# Editing a nanobody against an SCP2 domain-containing protein

Target, an SCP2 domain-containing protein or possibly one domain of it: MESCKERIGKEYRETIKDIRRVWRAYTERGDEEIYDYGLCFDFVPSEEPGEEPYFRWQLSWGGPSDEFRFFVGPDFSLYKVEYWFMDWFDGAKITLRGKDFELLAEIWEHFFKEIAKMDESVRGQLGEEEWW

Starting nanobody (VHH): QVQLQESGGGLVQAGGSLRLSCAASGILGIAARVAWYRQTPGKQRERIAIIYFGGDTDYVDSVKGRFTISRDDAKNTMYLQMNSLIPEDTAVYYCNLELKVGIREWDFWGRGTQVTVSS

This is the structural model for those sequences.
Amino acid sequence: MESCKERIGKEYRETIKDIRRVWRAYTERGDEEIYDYGLCFDFVPSEEPGEEPYFRWQLSWGGPSDEFRFFVGPDFSLYKVEYWFMDWFDGAKITLRGKDFELLAEIWEHFFKEIAKMDESVRGQLGEEEWW
Amino acid sequence: QVQLQESGGGLVQAGGSLRLSCAASGILGIAARVAWYRQTPGKQRERIAIIYFGGDTDYVDSVKGRFTISRDDAKNTMYLQMNSLIPEDTAVYYCNLELKVGIREWDFWGRGTQVTVSS
Repeated sequence: MESCKERIGKEYRETIKDIRRVWRAYTERGDEEIYDYGLCFDFVPSEEPGEEPYFRWQLSWGGPSDEFRFFVGPDFSLYKVEYWFMDWFDGAKITLRGKDFELLAEIWEHFFKEIAKMDESVRGQLGEEEWW
Repeated sequence: QVQLQESGGGLVQAGGSLRLSCAASGILGIAARVAWYRQTPGKQRERIAIIYFGGDTDYVDSVKGRFTISRDDAKNTMYLQMNSLIPEDTAVYYCNLELKVGIREWDFWGRGTQVTVSS
């Protein structure tokens, strides 16, 4: 069976293509598919020193699972996005670049950021004084 | 915290009109749906009007043609225009806003505003 490292490239390309379609439909035509896309959006705090906390857009669950991780500063500005593909005890990631990063950054800025600001579990977790 | 705040309720004669407003705290533009509910004492809260992000609306039969739900995203305010009011419309009216990502949902409710329609 192929490793997650061998599998992630195809999964990433298909997922980005799909999300680009869904996002264009939302922004250009008011299409509602974005609200049902994926499974969940939540905050994952740092568990250990040196770990970065992130917001997770979970796309699938079980075996395999995949998600985007949004890494933001105390002002909720996005500085990194990772795509993760995991199966059993195996995993791989891609750090988004270029146009793919720009797509996810646009989705963060215009859709997820305001939702993220309301999640009280992030209070004090982004390395800054409490933001409200 | 997100807070919804209704205004525009009160006493009105049958046949009259009221416009309810609901101020949302900057999240209206990404809401998957917004709705108005009403409740009379001893009964369950009833959804009477809903507007989806894409603009589609739905109404219960008892208000169809008389009530209009709308939203102004620039002002972060949703509205319920109530025309041709009848005594049966007397209730506490609540605004409701839902955010959604997949199976995860966040519901927000206003405190309610009393509407009383005299005969």

The site on the target includes helical residues from Tyr26 to Asp36 and from His110 to Glu120, plus a strand carrying Leu39, Cys40 and Phe41. The nanobody's CDR1 and CDR2 meet the region around target Tyr35, while CDR3 runs along the strand and reaches Phe112, Ile115 and Met118.

All structures and binding outcomes here are computed predictions, with no assay behind them. Numbering is sequential along each chain and follows no antibody scheme. Every edit is to the nanobody, and each candidate is compared with the reference, the best design up to that point.

## 1. Ile30Leu + Leu99Pro

The predicted binding call for Ile30Leu + Leu99Pro is a large loss. In the reference, CDR1 Ile30 rests against target Phe111 and Ile115 and hydrogen-bonds to Tyr35 through its backbone, while CDR3 Leu99 contacts target Met118. The candidate has no reliable pose. Leucine branches differently and proline restricts the backbone, so either edit could be responsible.

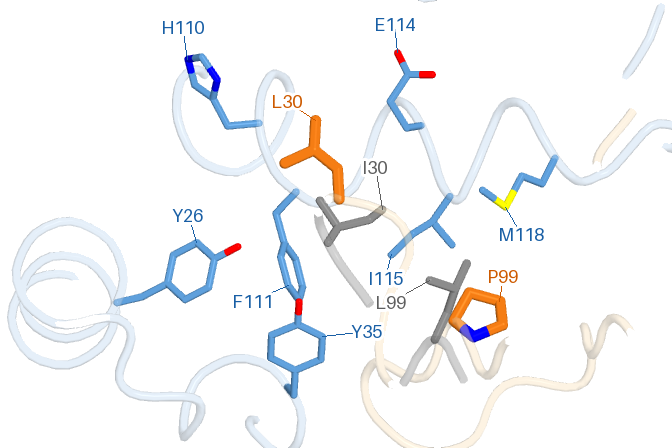
Ile30Leu + Leu99Pro near target Tyr35, Phe111, Ile115 and Met118, with old side chains gray, new ones orange and target residues blue. Here and below, any dashes link polar atoms that lie close in one sampled model; a bond that most other predictions lack is treated as absent in the text.

## 2. Val101Arg

Under Val101Arg, modeled affinity for the target goes down sharply. CDR3 Val101 sits against target Phe41 and Phe112, and with arginine the complex cannot be placed with confidence. A long, charged side chain probably fits poorly where a compact hydrocarbon meets two aromatic rings.

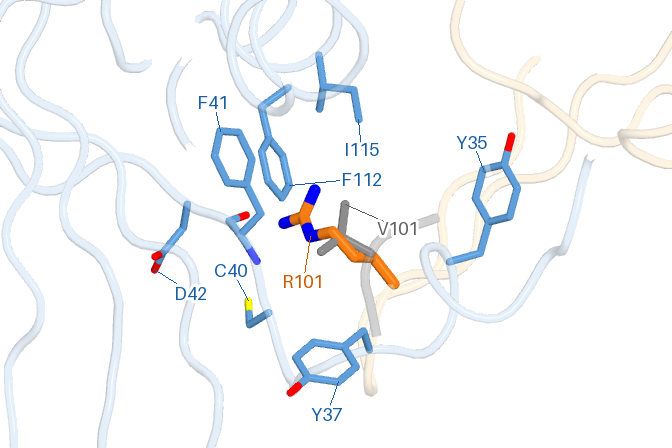
Val101Arg laid onto the reference pose, near target Tyr35, Phe41, Phe112 and Ile115.

## 3. Phe53Pro

When Phe53Pro is modeled, the complex with the target is stabilized. CDR2 Phe53 contacts target Tyr26, Gly30, Glu32 and Tyr35, and proline keeps all but Tyr26. Elsewhere, nanobody Gly54 loses its backbone hydrogen bond to target Glu32, and nanobody Trp106 gains contact with target Met118. Proline's small, rigid ring may hold the loop in a shape that suits this surface. The candidate becomes the reference.

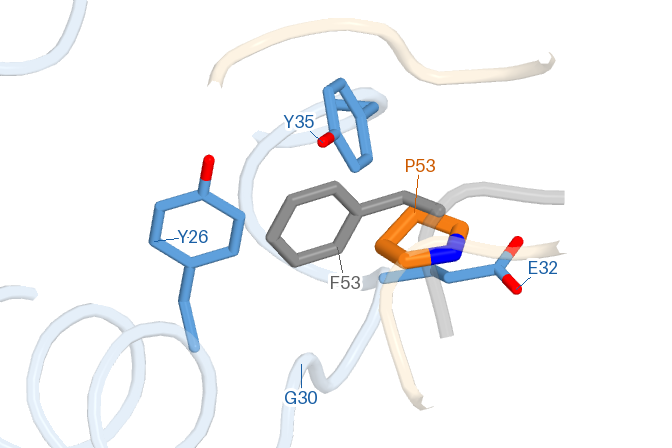
Phe53Pro beside target Tyr26, Gly30, Glu32 and Tyr35.

## 4. Gly29Ser + Pro53Ile

Predicted affinity for the Gly29Ser + Pro53Ile variant goes down. CDR1 position 29 keeps its backbone hydrogen bond to target Tyr26. Ile53 still contacts target Glu32 and Tyr35 but loses Gly30. That lost contact or a change in either loop's backbone preferences could matter, and the pair does not separate them. Neither edit is kept.

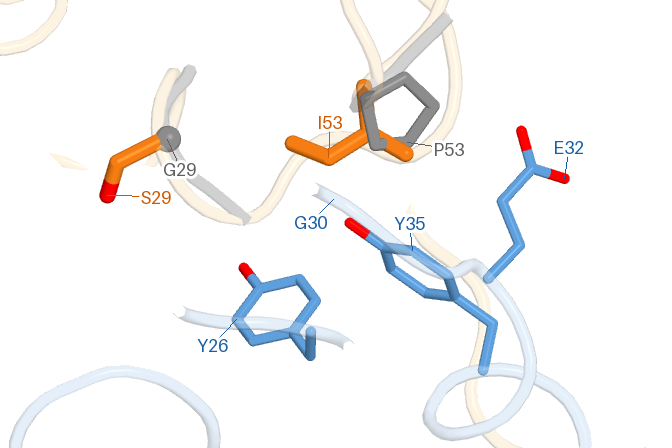
Gly29Ser + Pro53Ile with target Tyr26, Gly30, Glu32 and Tyr35.

## 5. Gly26Asn + Gly54Leu

Binding after Gly26Asn + Gly54Leu is predicted to be much weaker. CDR1 Gly26 only grazes target Glu114, and CDR2 Gly54 lies at the fringe of target Arg29 and Gly30. No dependable pose emerges. Such faint contacts explain little, though added bulk or lost flexibility in either loop is a possible cause.

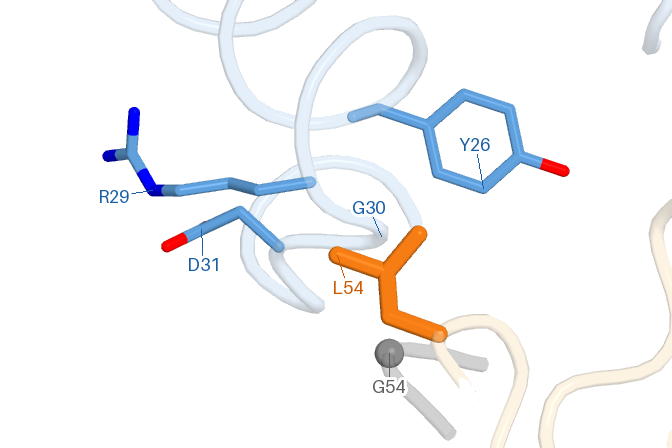
Gly54Leu laid onto the reference pose, near target Tyr26, Arg29, Gly30 and Asp31.

## 6. Ala31Lys

The computed binding call for Ala31Lys is a large loss. CDR1 Ala31 makes a backbone hydrogen bond to target Tyr35, and the lysine candidate has an uncertain pose. Lysine could in principle make the same bond, which suggests that its length or charge is the problem so close to the target.

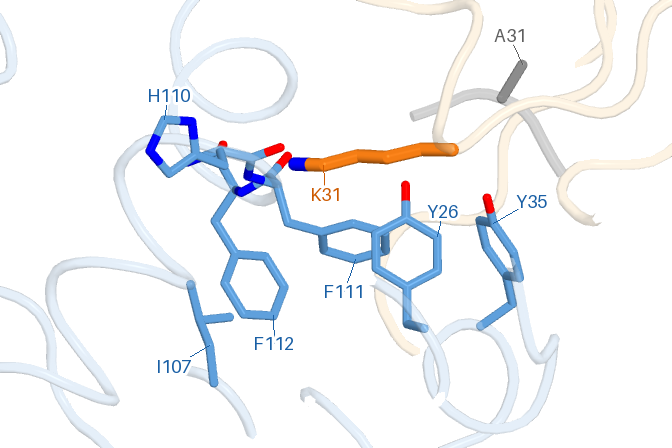
Ala31Lys laid onto the reference pose, among target Tyr26, Tyr35, His110, Phe111 and Phe112.

## 7. Pro53Leu

Under Pro53Leu, predicted affinity goes down steeply. In CDR2, Leu53 keeps contact with target Gly30 and Tyr35, reaches Tyr26 and loses Glu32. With this edit tested alone, proline's advantage looks specific: its constrained backbone or its fit against Glu32 may count for more than a larger hydrophobic surface.

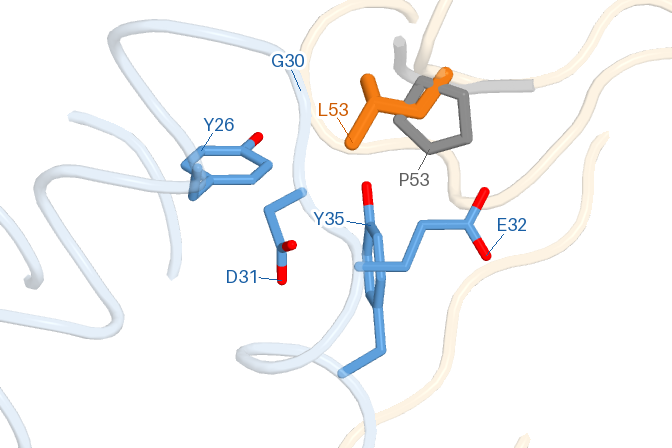
Pro53Leu beside target Tyr26, Gly30, Glu32 and Tyr35.

## 8. Ile27Leu

When Ile27Leu is modeled, the complex is essentially unaffected. CDR1 Ile27 just brushes target Glu114, whereas leucine settles against Met118. The new hydrophobic contact brings no clear benefit, so the reference keeps isoleucine.

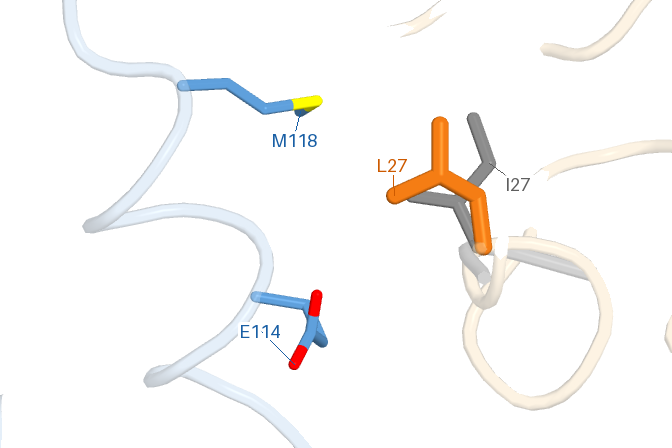
Ile27Leu near target Glu114 and Met118.

## 9. Tyr52Phe

Predicted affinity for the Tyr52Phe variant stays about the same. Either ring at this CDR2 position makes only marginal contact with target Glu32, so the tyrosine hydroxyl appears to contribute little. Tyr52 stays.

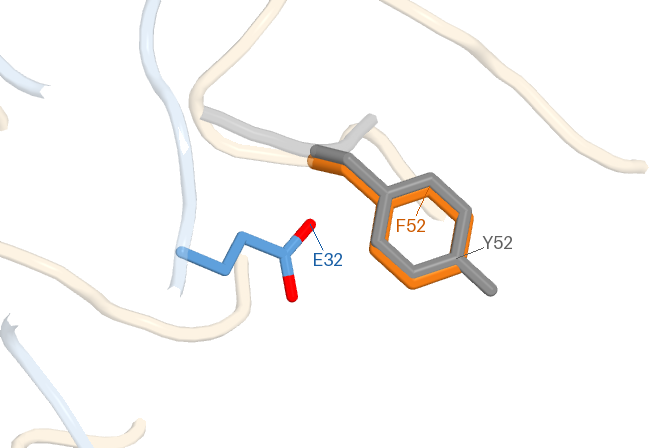
Tyr52Phe next to target Glu32.

## 10. Ala32Ser

Binding after Ala32Ser is expected to be about the same. Both small side chains at this CDR1 position lie against target Tyr35. Nanobody Arg33 also gains a salt bridge to target Glu32, without a net benefit, perhaps because pairing charges costs them some hydration. The edit is not carried forward.

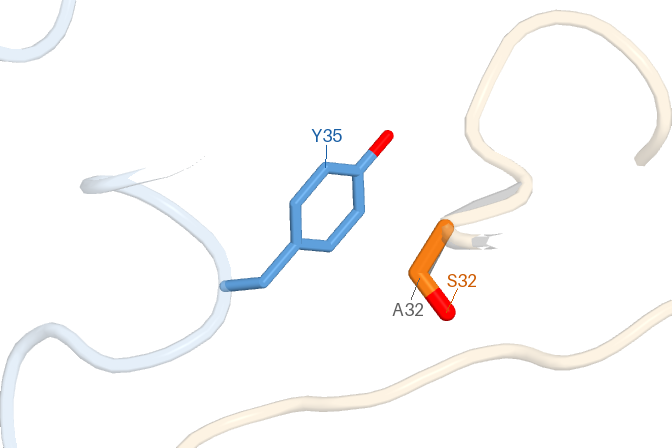
Ala32Ser against target Tyr35.

## 11. Gly54Ser + Ile103Leu

The predicted binding call for Gly54Ser + Ile103Leu is a gain. CDR2 Ser54 skims target Arg29 and Gly30 as glycine does, and CDR3 Leu103 keeps the backbone-to-backbone hydrogen bond with target Leu39. These unchanged contacts do not explain the result, and neither edit can be credited alone. Both pass into the new reference.

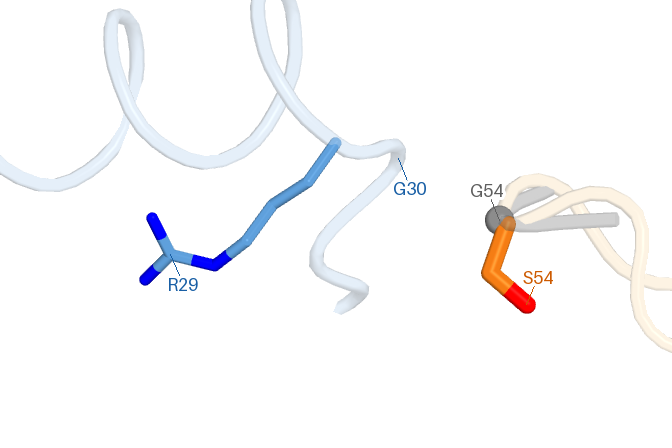
Gly54Ser near target Arg29 and Gly30.

## 12. Gly102Lys

Under Gly102Lys, computed affinity goes down sharply. The backbone of CDR3 Gly102 hydrogen-bonds to the backbone of target Tyr35, and with lysine no trustworthy pose is found. Having no side chain probably lets glycine approach closely without disturbing its neighbors.

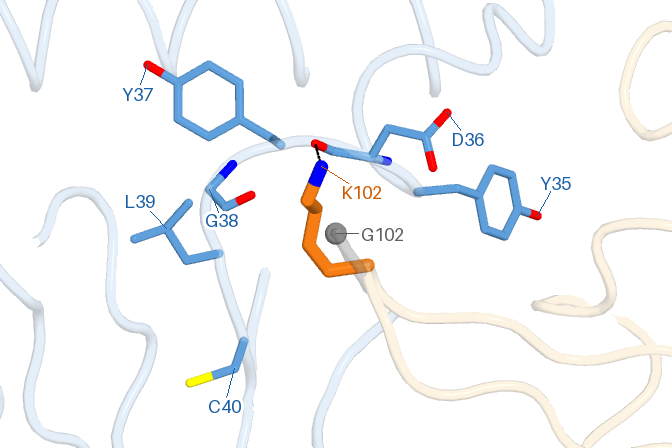
Gly102Lys with the target stretch from Tyr35 to Cys40.

## 13. Gly26Asp + Phe108Gly

When Gly26Asp + Phe108Gly is modeled, the complex is strongly destabilized. The candidate's placement is uncertain. In CDR1, aspartate would put a negative charge near target Glu114, which Gly26 hardly reaches. In CDR3, glycine removes the ring that lies on target Met118. Either could hurt. Both candidates that replace Gly26 fare badly, but each carries a second edit.

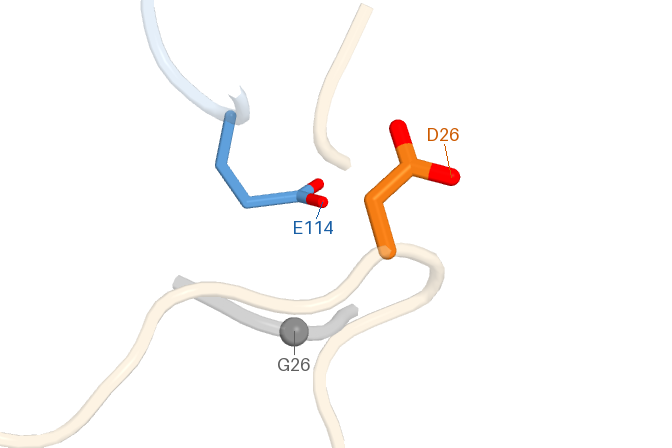
Gly26Asp laid onto the reference pose, near target Glu114.

## 14. Gly29Ile

Predicted affinity for the Gly29Ile variant goes far down. CDR1 Gly29 bonds to target Tyr26 through its backbone, and isoleucine leaves the complex without a credible pose. Serine preserves that bond in candidate 4, so the bulkier, beta-branched residue may be harder for the loop to accommodate.

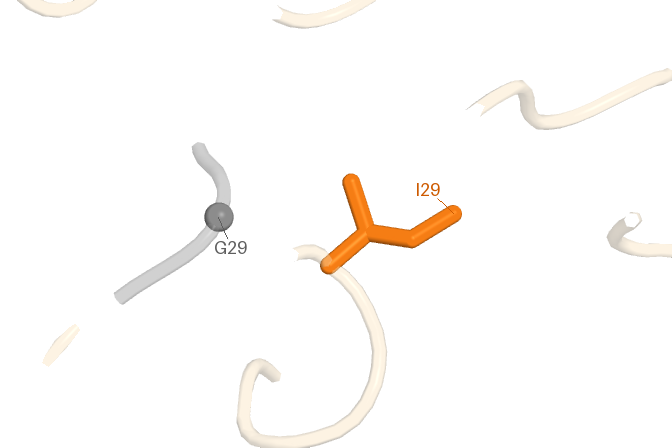
Gly29Ile, with no target residue close enough to be drawn.

## 15. Leu103Val

Binding after Leu103Val is predicted to be weaker. The CDR3 backbone bond to target Leu39 survives, and nanobody Arg104 even gains contact with target Cys40, so the contacts do not account for the loss. Valine and the original isoleucine both branch next to the backbone, which hints that leucine's shape suits this position better. Leu103 stays.

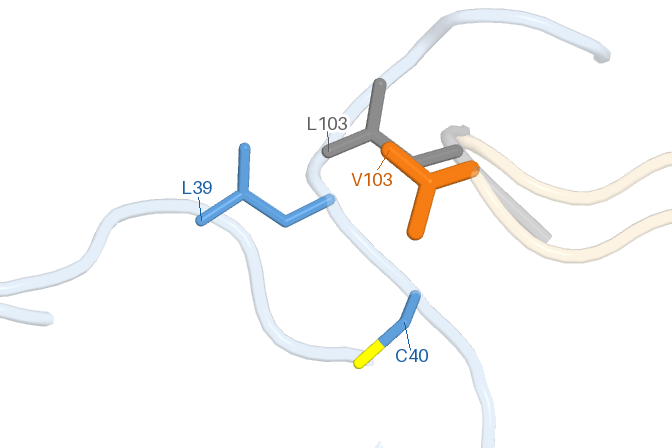
Leu103Val beside target Leu39 and Cys40.

## 16. Pro53Val + Gly102Trp

The modeled binding call for Pro53Val + Gly102Trp is a large loss. CDR2 Val53 keeps target Gly30 and Glu32 but loses Tyr35. CDR3 Trp102 retains the backbone bond to target Tyr35, adds hydrogen bonds to the backbone of Asp36, Tyr37 and Gly38, and spreads across Asp36 through Phe41, Trp57 and Phe112. Nanobody Ile27 also gains target Met118, and nanobody Val101 gains Tyr35 and Ile115.

Meanwhile, nanobody Ala31 loses its bond to target Tyr35, and nanobody Lys100 loses both its contact with Tyr35 and its salt bridge to Asp36. Tryptophan may gain its contacts by displacing more useful ones, although Val53 could share the blame.

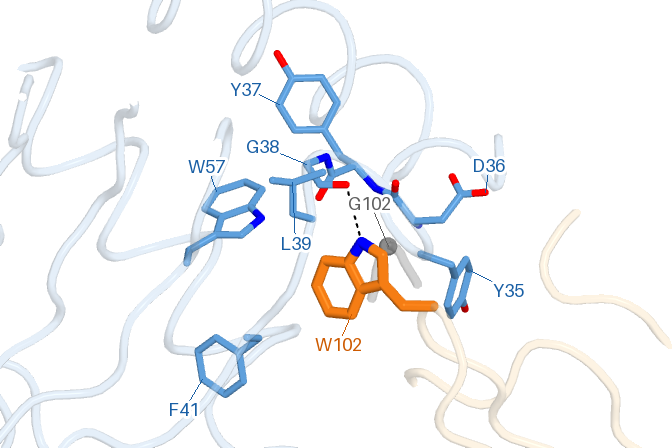
Gly102Trp among target Tyr35, Asp36, Tyr37, Gly38, Leu39, Phe41 and Trp57.

## 17. Gly29Ser + Trp106Tyr

Under Gly29Ser + Trp106Tyr, expected affinity goes down. CDR1 Ser29 keeps the backbone bond to target Tyr26. CDR3 Trp106 leans on target Ile115, whereas the smaller tyrosine makes no consistent target contact. Lost packing is a plausible cause, but Gly29Ser also appears in the losing candidate 4 and may contribute to both results. Neither edit is kept.

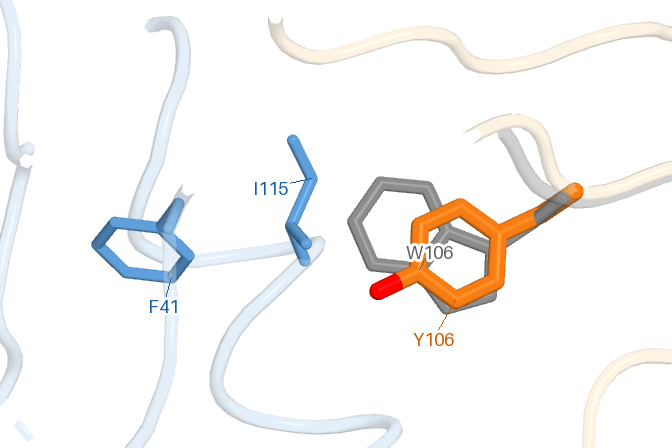
Trp106Tyr near target Phe41 and Ile115.

## The resulting design

The best design overall is candidate 11, which carries Phe53Pro + Gly54Ser + Ile103Leu. It is predicted to bind far better than the starting nanobody, and its interface is modeled with confidence.

Final sequence: QVQLQESGGGLVQAGGSLRLSCAASGILGIAARVAWYRQTPGKQRERIAIIYPSGDTDYVDSVKGRFTISRDDAKNTMYLQMNSLIPEDTAVYYCNLELKVGLREWDFWGRGTQVTVSS

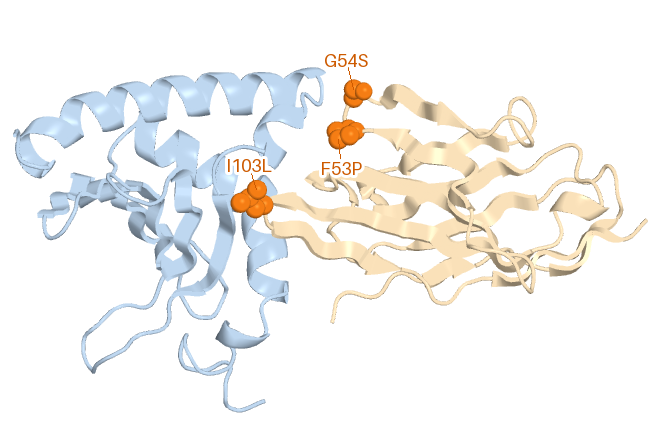
The final complex, with the target pale blue, the nanobody pale orange and the side chains that differ from the start as orange spheres.

## What this target wants from a binder

The predictions favor a close fit around target Tyr35. Nanobody Ile30, Ala31 and Gly102 bond to it through their backbones, while Ala32, Pro53 and Lys100 pack against it, with Lys100 also pairing with target Asp36. Small residues appear to suit this region: glycine at 29 and 102, alanine at 31, and alanine or serine at 32. Proline is the best residue tried at 53.

Along the target strand, nanobody Leu103 and Arg104 bond to the backbone of Leu39 and Phe41. Leucine is preferred to valine at 103, and its advantage over isoleucine is seen only together with Ser54.

The target's hydrophobic surface is met by nonpolar side chains. Nanobody Val101 covers target Phe41 and Phe112, Ile30 covers Phe111 and Ile115, and Trp106 adds to Ile115. Leu99, Phe108 and framework Val2 gather on target Met118. Of these, only Val101 is tested alone. Peripheral nanobody positions 27 and 52 accept conservative swaps with no predicted gain.

The predictions argue against long, charged residues at nanobody positions 31, 101 and 102, against isoleucine at 29 and against leucine at 53. Extra contacts alone are a poor guide, and the favored designs preserve the backbone hydrogen bonds and close packing around target Tyr35.